Side-chain changes in a minibinder against a DUF6385 protein

The target was a DUF6385 domain-containing protein from Bacillales, possibly a single domain of it.

Target sequence: MLGATITTGTLSSVTAISQKSFLEQETLGITTADALTPLSPVTTSILGLYSFFVYNSGTNPVNTQVEVSADGTHYFVDTISIDPLAAGSVDVLVPARFLKYTRLSYSSTTPGSPSTIDVIVNAQGT

Starting binder, 75 residues: SKDYITLYFFKGGKVYRFELNRKSAKEEARKELKKIPGLSDKKIEKILEIVEKYVGANELIIKMKADGRLVAIVN

Backbone model:
Amino acid sequence: MLGATITTGTLSSVTAISQKSFLEQETLGITTADALTPLSPVTTSILGLYSFFVYNSGTNPVNTQVEVSADGTHYFVDTISIDPLAAGSVDVLVPARFLKYTRLSYSSTTPGSPSTIDVIVNAQGT
Amino acid sequence: SKDYITLYFFKGGKVYRFELNRKSAKEEARKELKKIPGLSDKKIEKILEIVEKYVGANELIIKMKADGRLVAIVN
């Protein structure tokens, strides 16, 4: 048995598991309109995993889509929920692409028939 | 390509890939989507509205979730 030195104390091997930054942004009680309406963008260049939780607490269906932009001015459609979000239902939209800015846009599916939605953006740093 | 858009359709763990001529994309997509089992005419018409609106994209990805809802990703 060659060359063992034992020091006092046992140090647990710590792989530092850093808690990644977590962002939650809530926009609650939105009244929908017939016109496609964007929420304020989230700056997605800092964090790597994003989701948009949408709850339709109102009585009418709502269209939703995710849009992305490199410059904050010119937005392109990334992900569209083809089926409207029914009253009382939830959905989660995850962008397929990640540019500097990401936003959810919504509209009332049935003209003249608004609903109420809650939007929660969850983001985790990588 | 300038003349073609690629449509991907995901359902039940399967992927269907169609190269559609942009000038006739809606009708070409209709013919192909009607061949897919378990895809209702109502769902097909919703997909075709998206195909027509985004015919200028390079790729269009349609996914059917387990609950039957459809999502489009525009590339």

The target's site comprised strand residues V77 to S81 and V90 to V92, with loop residues I82, D83, A96 and R97. Binder strand 4 paired with the target backbone from D78 to D83, while helix 2 and strand 3 added side-chain contacts. Nothing was measured in a laboratory: all structures and outcomes were computed.

Substitutions always refer to the binder, and the parent means the best design at the time.

1. The R69→K + V74→I mutant was predicted to bind more strongly than the starting design, and became the parent. Binder R69 had touched target D83 and formed a salt bridge with D91, whereas K69 hydrogen-bonded to the backbone of target V90. Binder I74 kept the backbone bonds to target D78 and R97 and also reached I80. Extra hydrophobic burial may have helped, though neither substitution was tested alone.

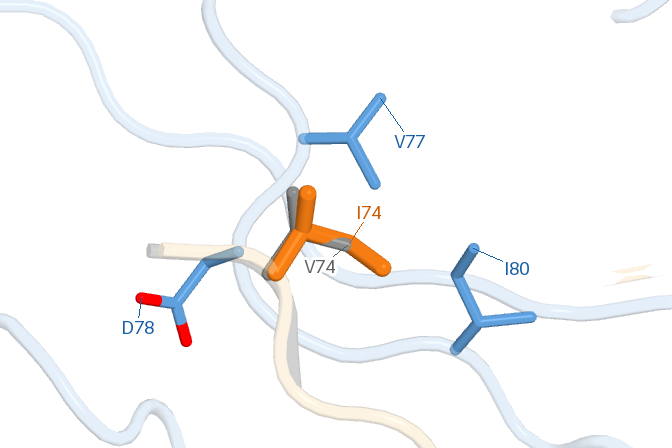
V74→I near target V77, D78 and I80, with the old side chain gray, the new one orange and target residues blue. Only one of the repeated predictions is pictured each time, with dashes for its possible hydrogen bonds; the description keeps to bonds found in a majority of the models.

2. K46→A + I50→Q left a weaker predicted binder. Alanine almost lost the lysine's contact with target I82, and glutamine kept I82 but gave up I80. Both changes probably reduced the nonpolar cover over these isoleucines, to which even a lysine's carbon chain can contribute.

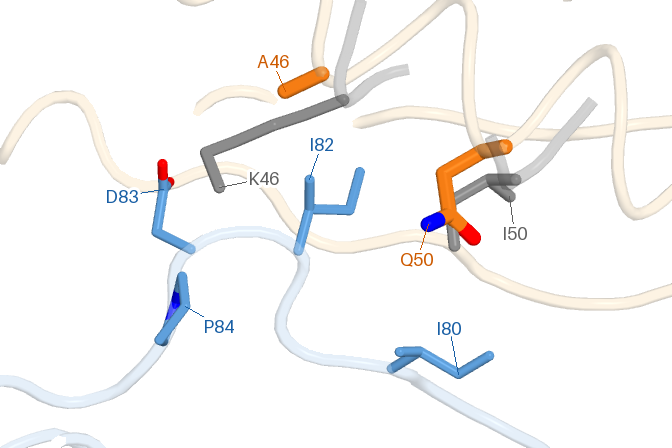
K46→A + I50→Q near target I80, I82, D83 and P84.

3. Incorporating K46→I + K65→N sharply reduced predicted affinity, and the mutant could not be placed reliably. Binder K46 had rested against target I82, and binder K65 had formed a salt bridge with target D91. Neutral asparagine could not replace that charge pair, though the branched isoleucine may also have fitted poorly.

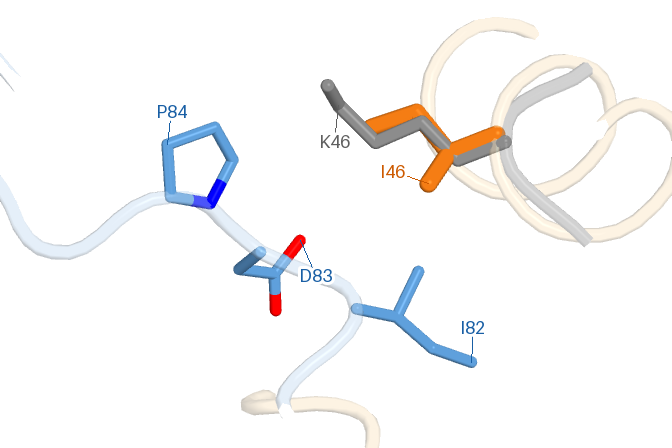
K46→I near target I82, D83 and P84.

4. Following I62→Q + A72→M, the target was expected to be bound far worse than by the parent. Both original side chains had touched target I82, and the mutant's position was uncertain. Glutamine may have brought polarity into a hydrophobic cluster, and methionine may have overfilled it.

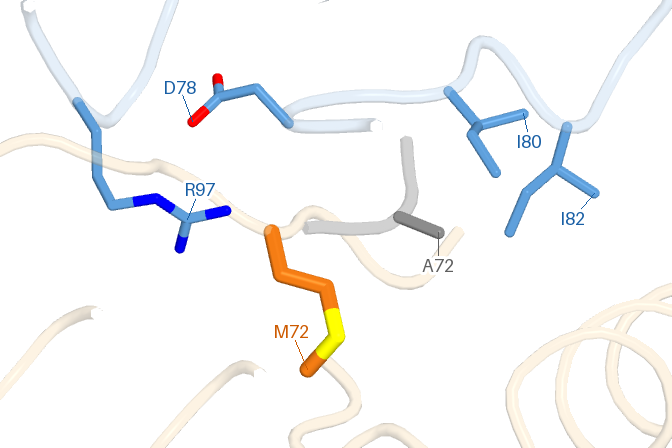
A72→M, laid onto the parent's pose, near target D78, I80, I82 and R97.

5. K43→R + A72→V gave a binder predicted to be looser than the parent. Arginine preserved the salt bridge to target D83. Valine added packing against target I80, but binder I50 and Y54 lost that residue, and binder I62 lost target I82. Despite gains near target D91 and V92, extra bulk at position 72 seemed to hold its neighbours away.

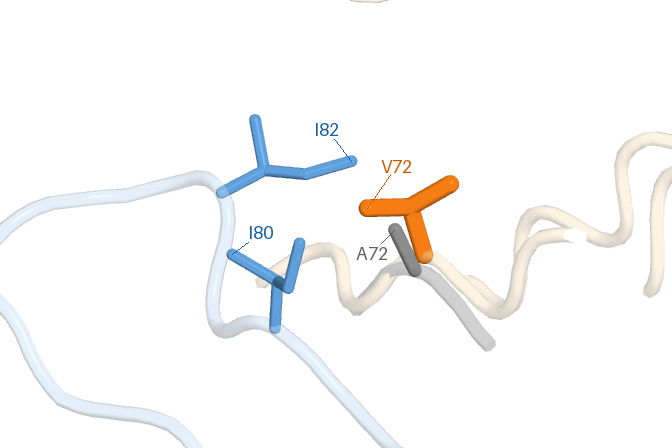
A72→V near target I80 and I82.

6. The Y54→L + L70→R mutant was predicted to bind much less strongly than the parent, with no dependable binding geometry. Binder Y54 had covered target I80, while binder L70 had packed against target I82 and bonded to its backbone. Shortening one side chain and charging the other plausibly disrupted this hydrophobic patch.

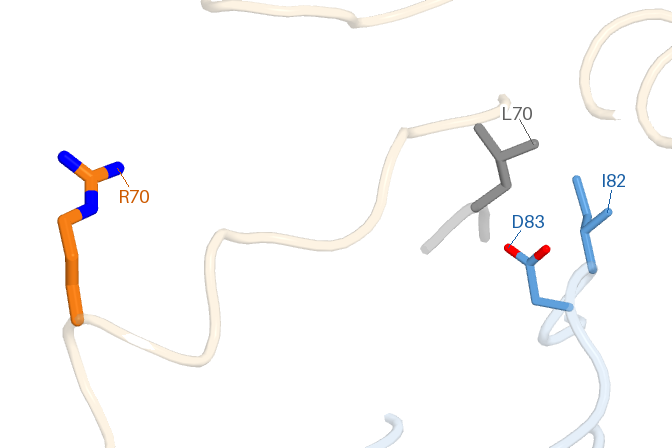
L70→R, laid onto the parent's pose, near target I82 and D83.

7. K43→L + I74→N left a far weaker predicted binder whose placement was unresolved. Leucine removed the charge that had paired with target D83, and asparagine put a polar amide where isoleucine had met target I80. Either could have caused the loss.

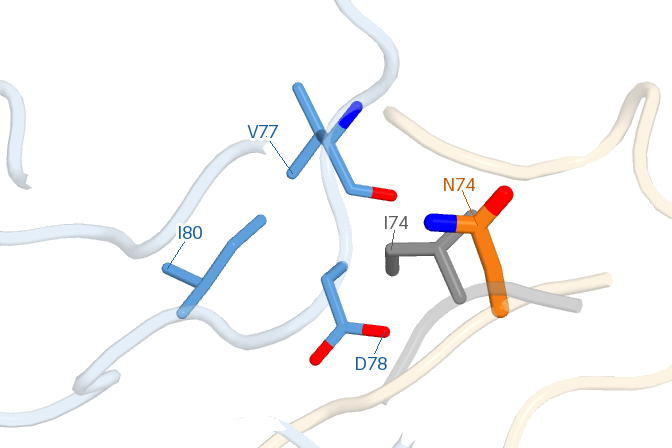
I74→N, laid onto the parent's pose, near target V77, D78 and I80.

8. Incorporating I50→A + I74→V reduced computed affinity. Binder I50 had covered target I80 and I82, but alanine only grazed I82. Valine lost target I80 and the backbone bond to D78, and binder K69 lost its bond to target V90. Binder V71 and A72 picked up contact with target I80, apparently without compensating for the smaller side chains.

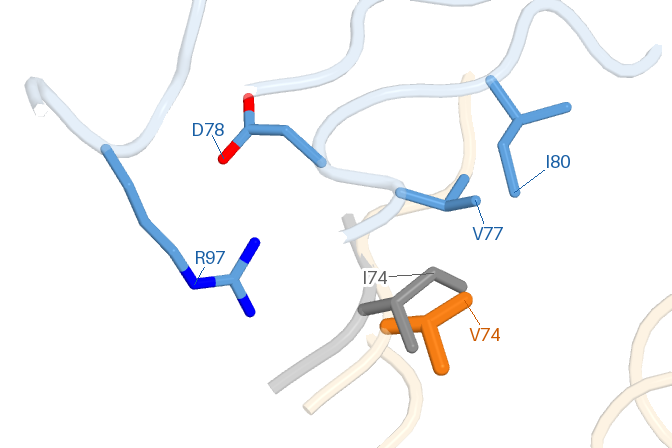
I74→V near target V77, D78, I80 and R97.

9. Following A72→T + N75→E, modelled binding was far worse than the parent's, and no trustworthy arrangement emerged. Binder A72 had sat against target I82, where a branched, polar threonine probably fitted badly. Binder N75 had hydrogen-bonded to target R97; glutamate could in principle pair with arginine, so its role remained unclear.

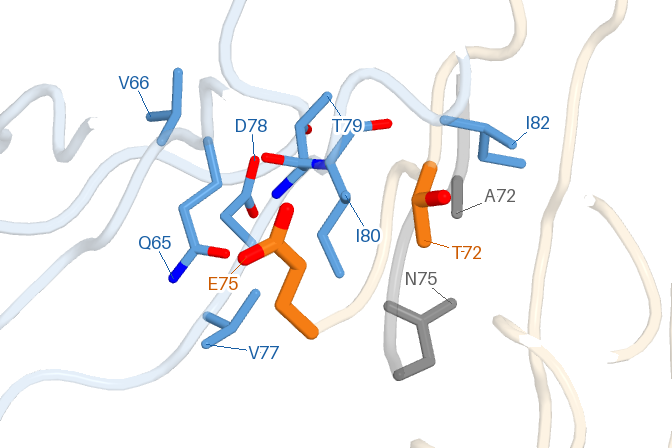
A72→T + N75→E, laid onto the parent's pose, near target V77 to I80 and I82.

10. K69→R + I73→M gave a binder predicted to be much looser, with no reliable placement. Binder K69 had bonded to the backbone of target V90, and binder I73 had touched target A96. Since the starting design had docked with R69, suspicion fell on exchanging strand-favouring isoleucine for flexible methionine, but the contacts did not settle this.

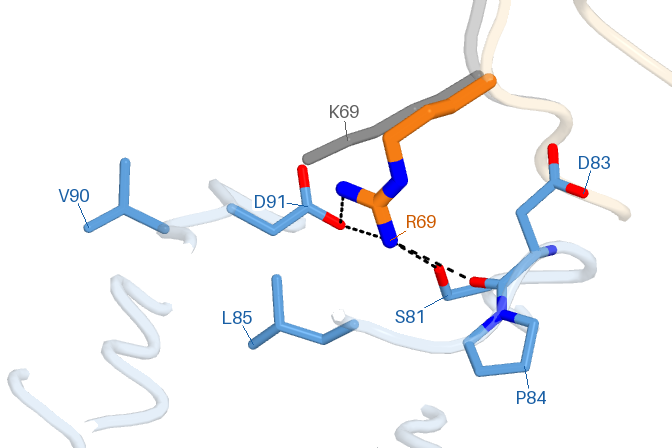
K69→R near target S81, D83, V90 and D91.

11. The I73→Q + I74→W mutant was predicted to bind less strongly than the parent. Glutamine traded packing against target A96 for hydrogen bonds to T79 and the V94 backbone. Tryptophan reached target F76 and bonded to the V77 backbone, but lost I80 and the pairing with D78. Binder I50 also lost target I80. The new contacts apparently mattered less than those they replaced.

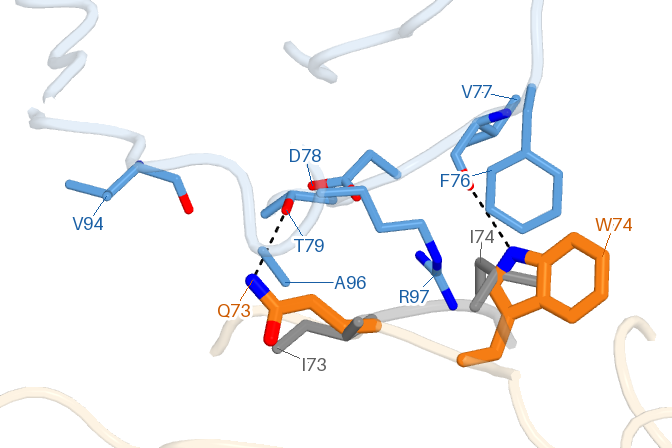
I73→Q + I74→W near target F76 to T79, V94, A96 and R97.

12. K46→L + I73→A left a weaker binder in the prediction. Leucine retained target I82 and added contact with D83, whereas alanine scarcely reached target A96. Losing isoleucine's packing and strand preference was a plausible cause, although leucine beside an aspartate may also have carried a cost.

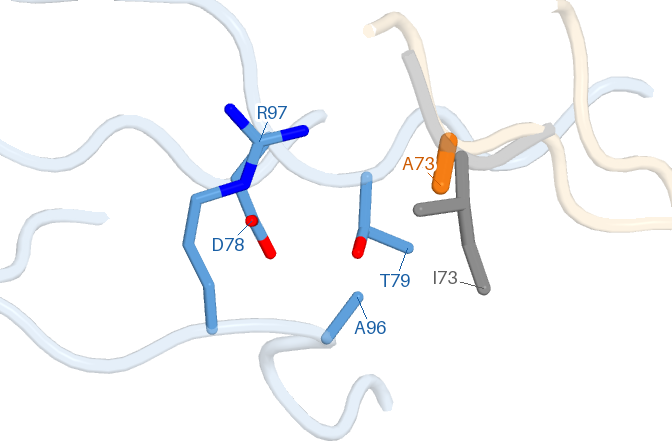
I73→A near target D78, T79, A96 and R97.

13. Incorporating F9→L + K43→R greatly boosted predicted affinity, and this mutant became the parent. Position 9, in binder strand 1, had no consistent target contact before or after, and arginine kept the salt bridge to target D83. Binder Y54 gained target V77 and binder K65 bonded to the target V92 backbone, although binder I50 lost target I82 and binder D67 approached the like-charged target D91. Leucine may have adjusted the binder's internal packing. K43→R had also appeared in the unsuccessful mutant 5, but neither substitution was isolated.

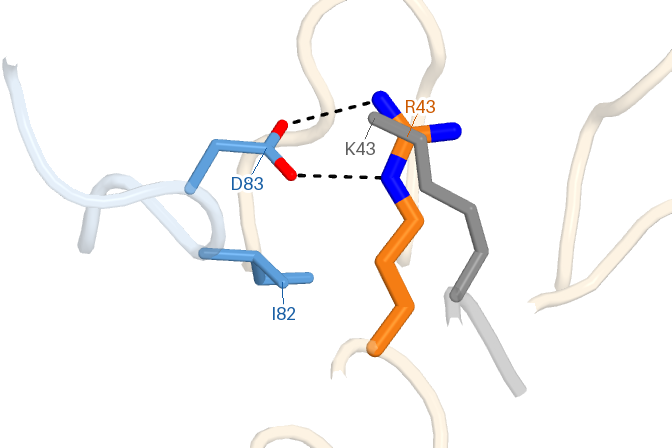
K43→R near target I82 and D83.

14. Following I47→E + A72→L, the target was expected to be bound far worse than by the new parent, and the docking was uncertain. Binder I47, in helix 2, and A72 had both contacted target I82. Burying a carboxylate there would be costly, and leucine probably crowded the space alanine had occupied.

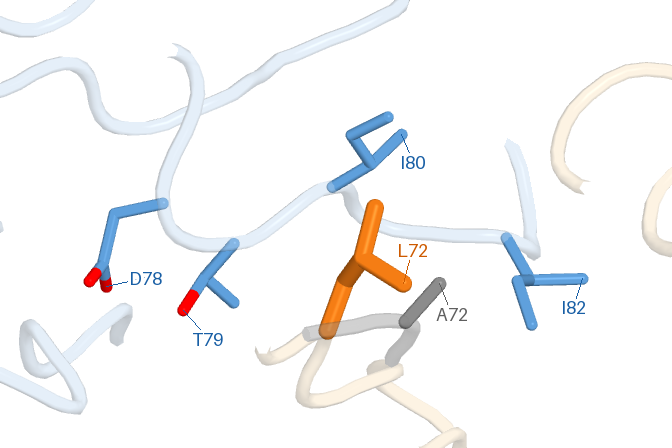
A72→L, laid onto the parent's pose, near target D78, T79, I80 and I82.

15. L70→A + N75→Y gave looser predicted binding than the parent. Alanine kept the backbone bonds to target I82 and D83 and still touched I82, though with less surface to bury. Tyrosine lost the hydrogen bond to target R97, and binder K65 lost its bond to target V92. Any of these changes could have contributed.

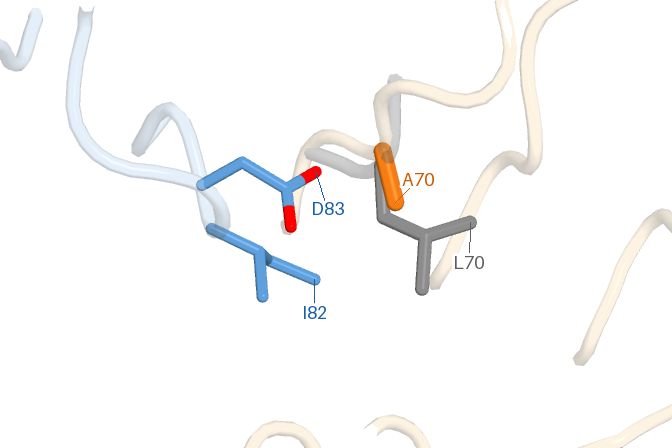
L70→A near target I82 and D83.

16. The R43→Y + I73→S mutant was predicted to bind far less strongly than the parent. Tyrosine replaced the salt bridge to target D83 with a hydrogen bond and packing, while serine hardly reached target A96. Binder K69 also lost the salt bridge it had by then formed with target D91, and binder V71 lost target T79. Charge pairing and strand packing seemed to suffer together.

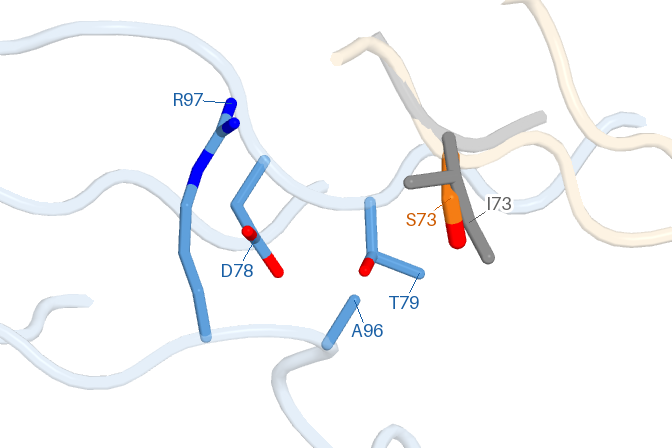
I73→S near target D78, T79, A96 and R97.

17. A72→V + I74→V left a much weaker predicted binder that could not be positioned with confidence. Binder A72 had fitted against target I82, and binder I74 against target V77 and I80. Each valine had allowed docking in earlier designs, so crowding at 72 and reduced reach at 74 may have compounded each other.

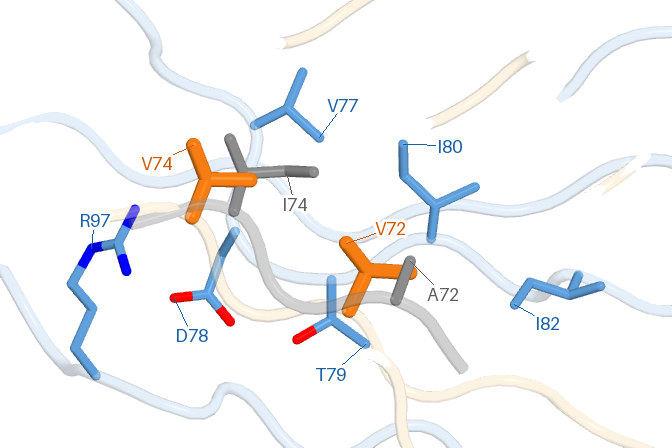
A72→V + I74→V, laid onto the parent's pose, near target V77 to I80, I82 and R97.

The best design was mutant 13, carrying F9→L + K43→R + R69→K + V74→I. It was predicted to bind far better than the start, with a confidently modelled interface.

Final sequence: SKDYITLYLFKGGKVYRFELNRKSAKEEARKELKKIPGLSDKRIEKILEIVEKYVGANELIIKMKADGKLVAIIN

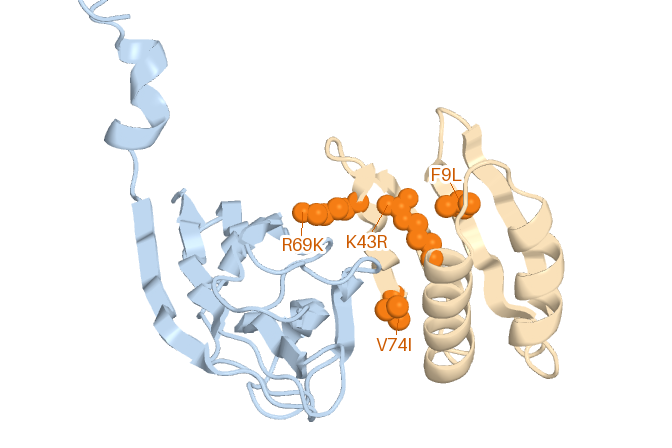
The final complex, with the target pale blue, the binder pale orange and side chains that differ from the start as orange spheres.

The predictions favoured a binder strand paired with the target backbone through L70, A72 and I74, with hydrophobic cover over the target's two isoleucines. Binder I50, Y54 and I74 covered target I80, while binder K46, I47, I62, L70 and A72 surrounded target I82. Position 72 did best as a small alanine, and 73 and 74 as isoleucines. Around this core, the preferred binder set positive R43 against target D83, positive K65 and K69 against target D91, and polar N75 against target R97, with L9 making no steady contact. Although substitutions were always paired, the predictions argued against enlarging position 72, shrinking the hydrophobic side chains at the interface or making them polar, placing tryptophan at 74, and removing the positive charges that faced the target's aspartates.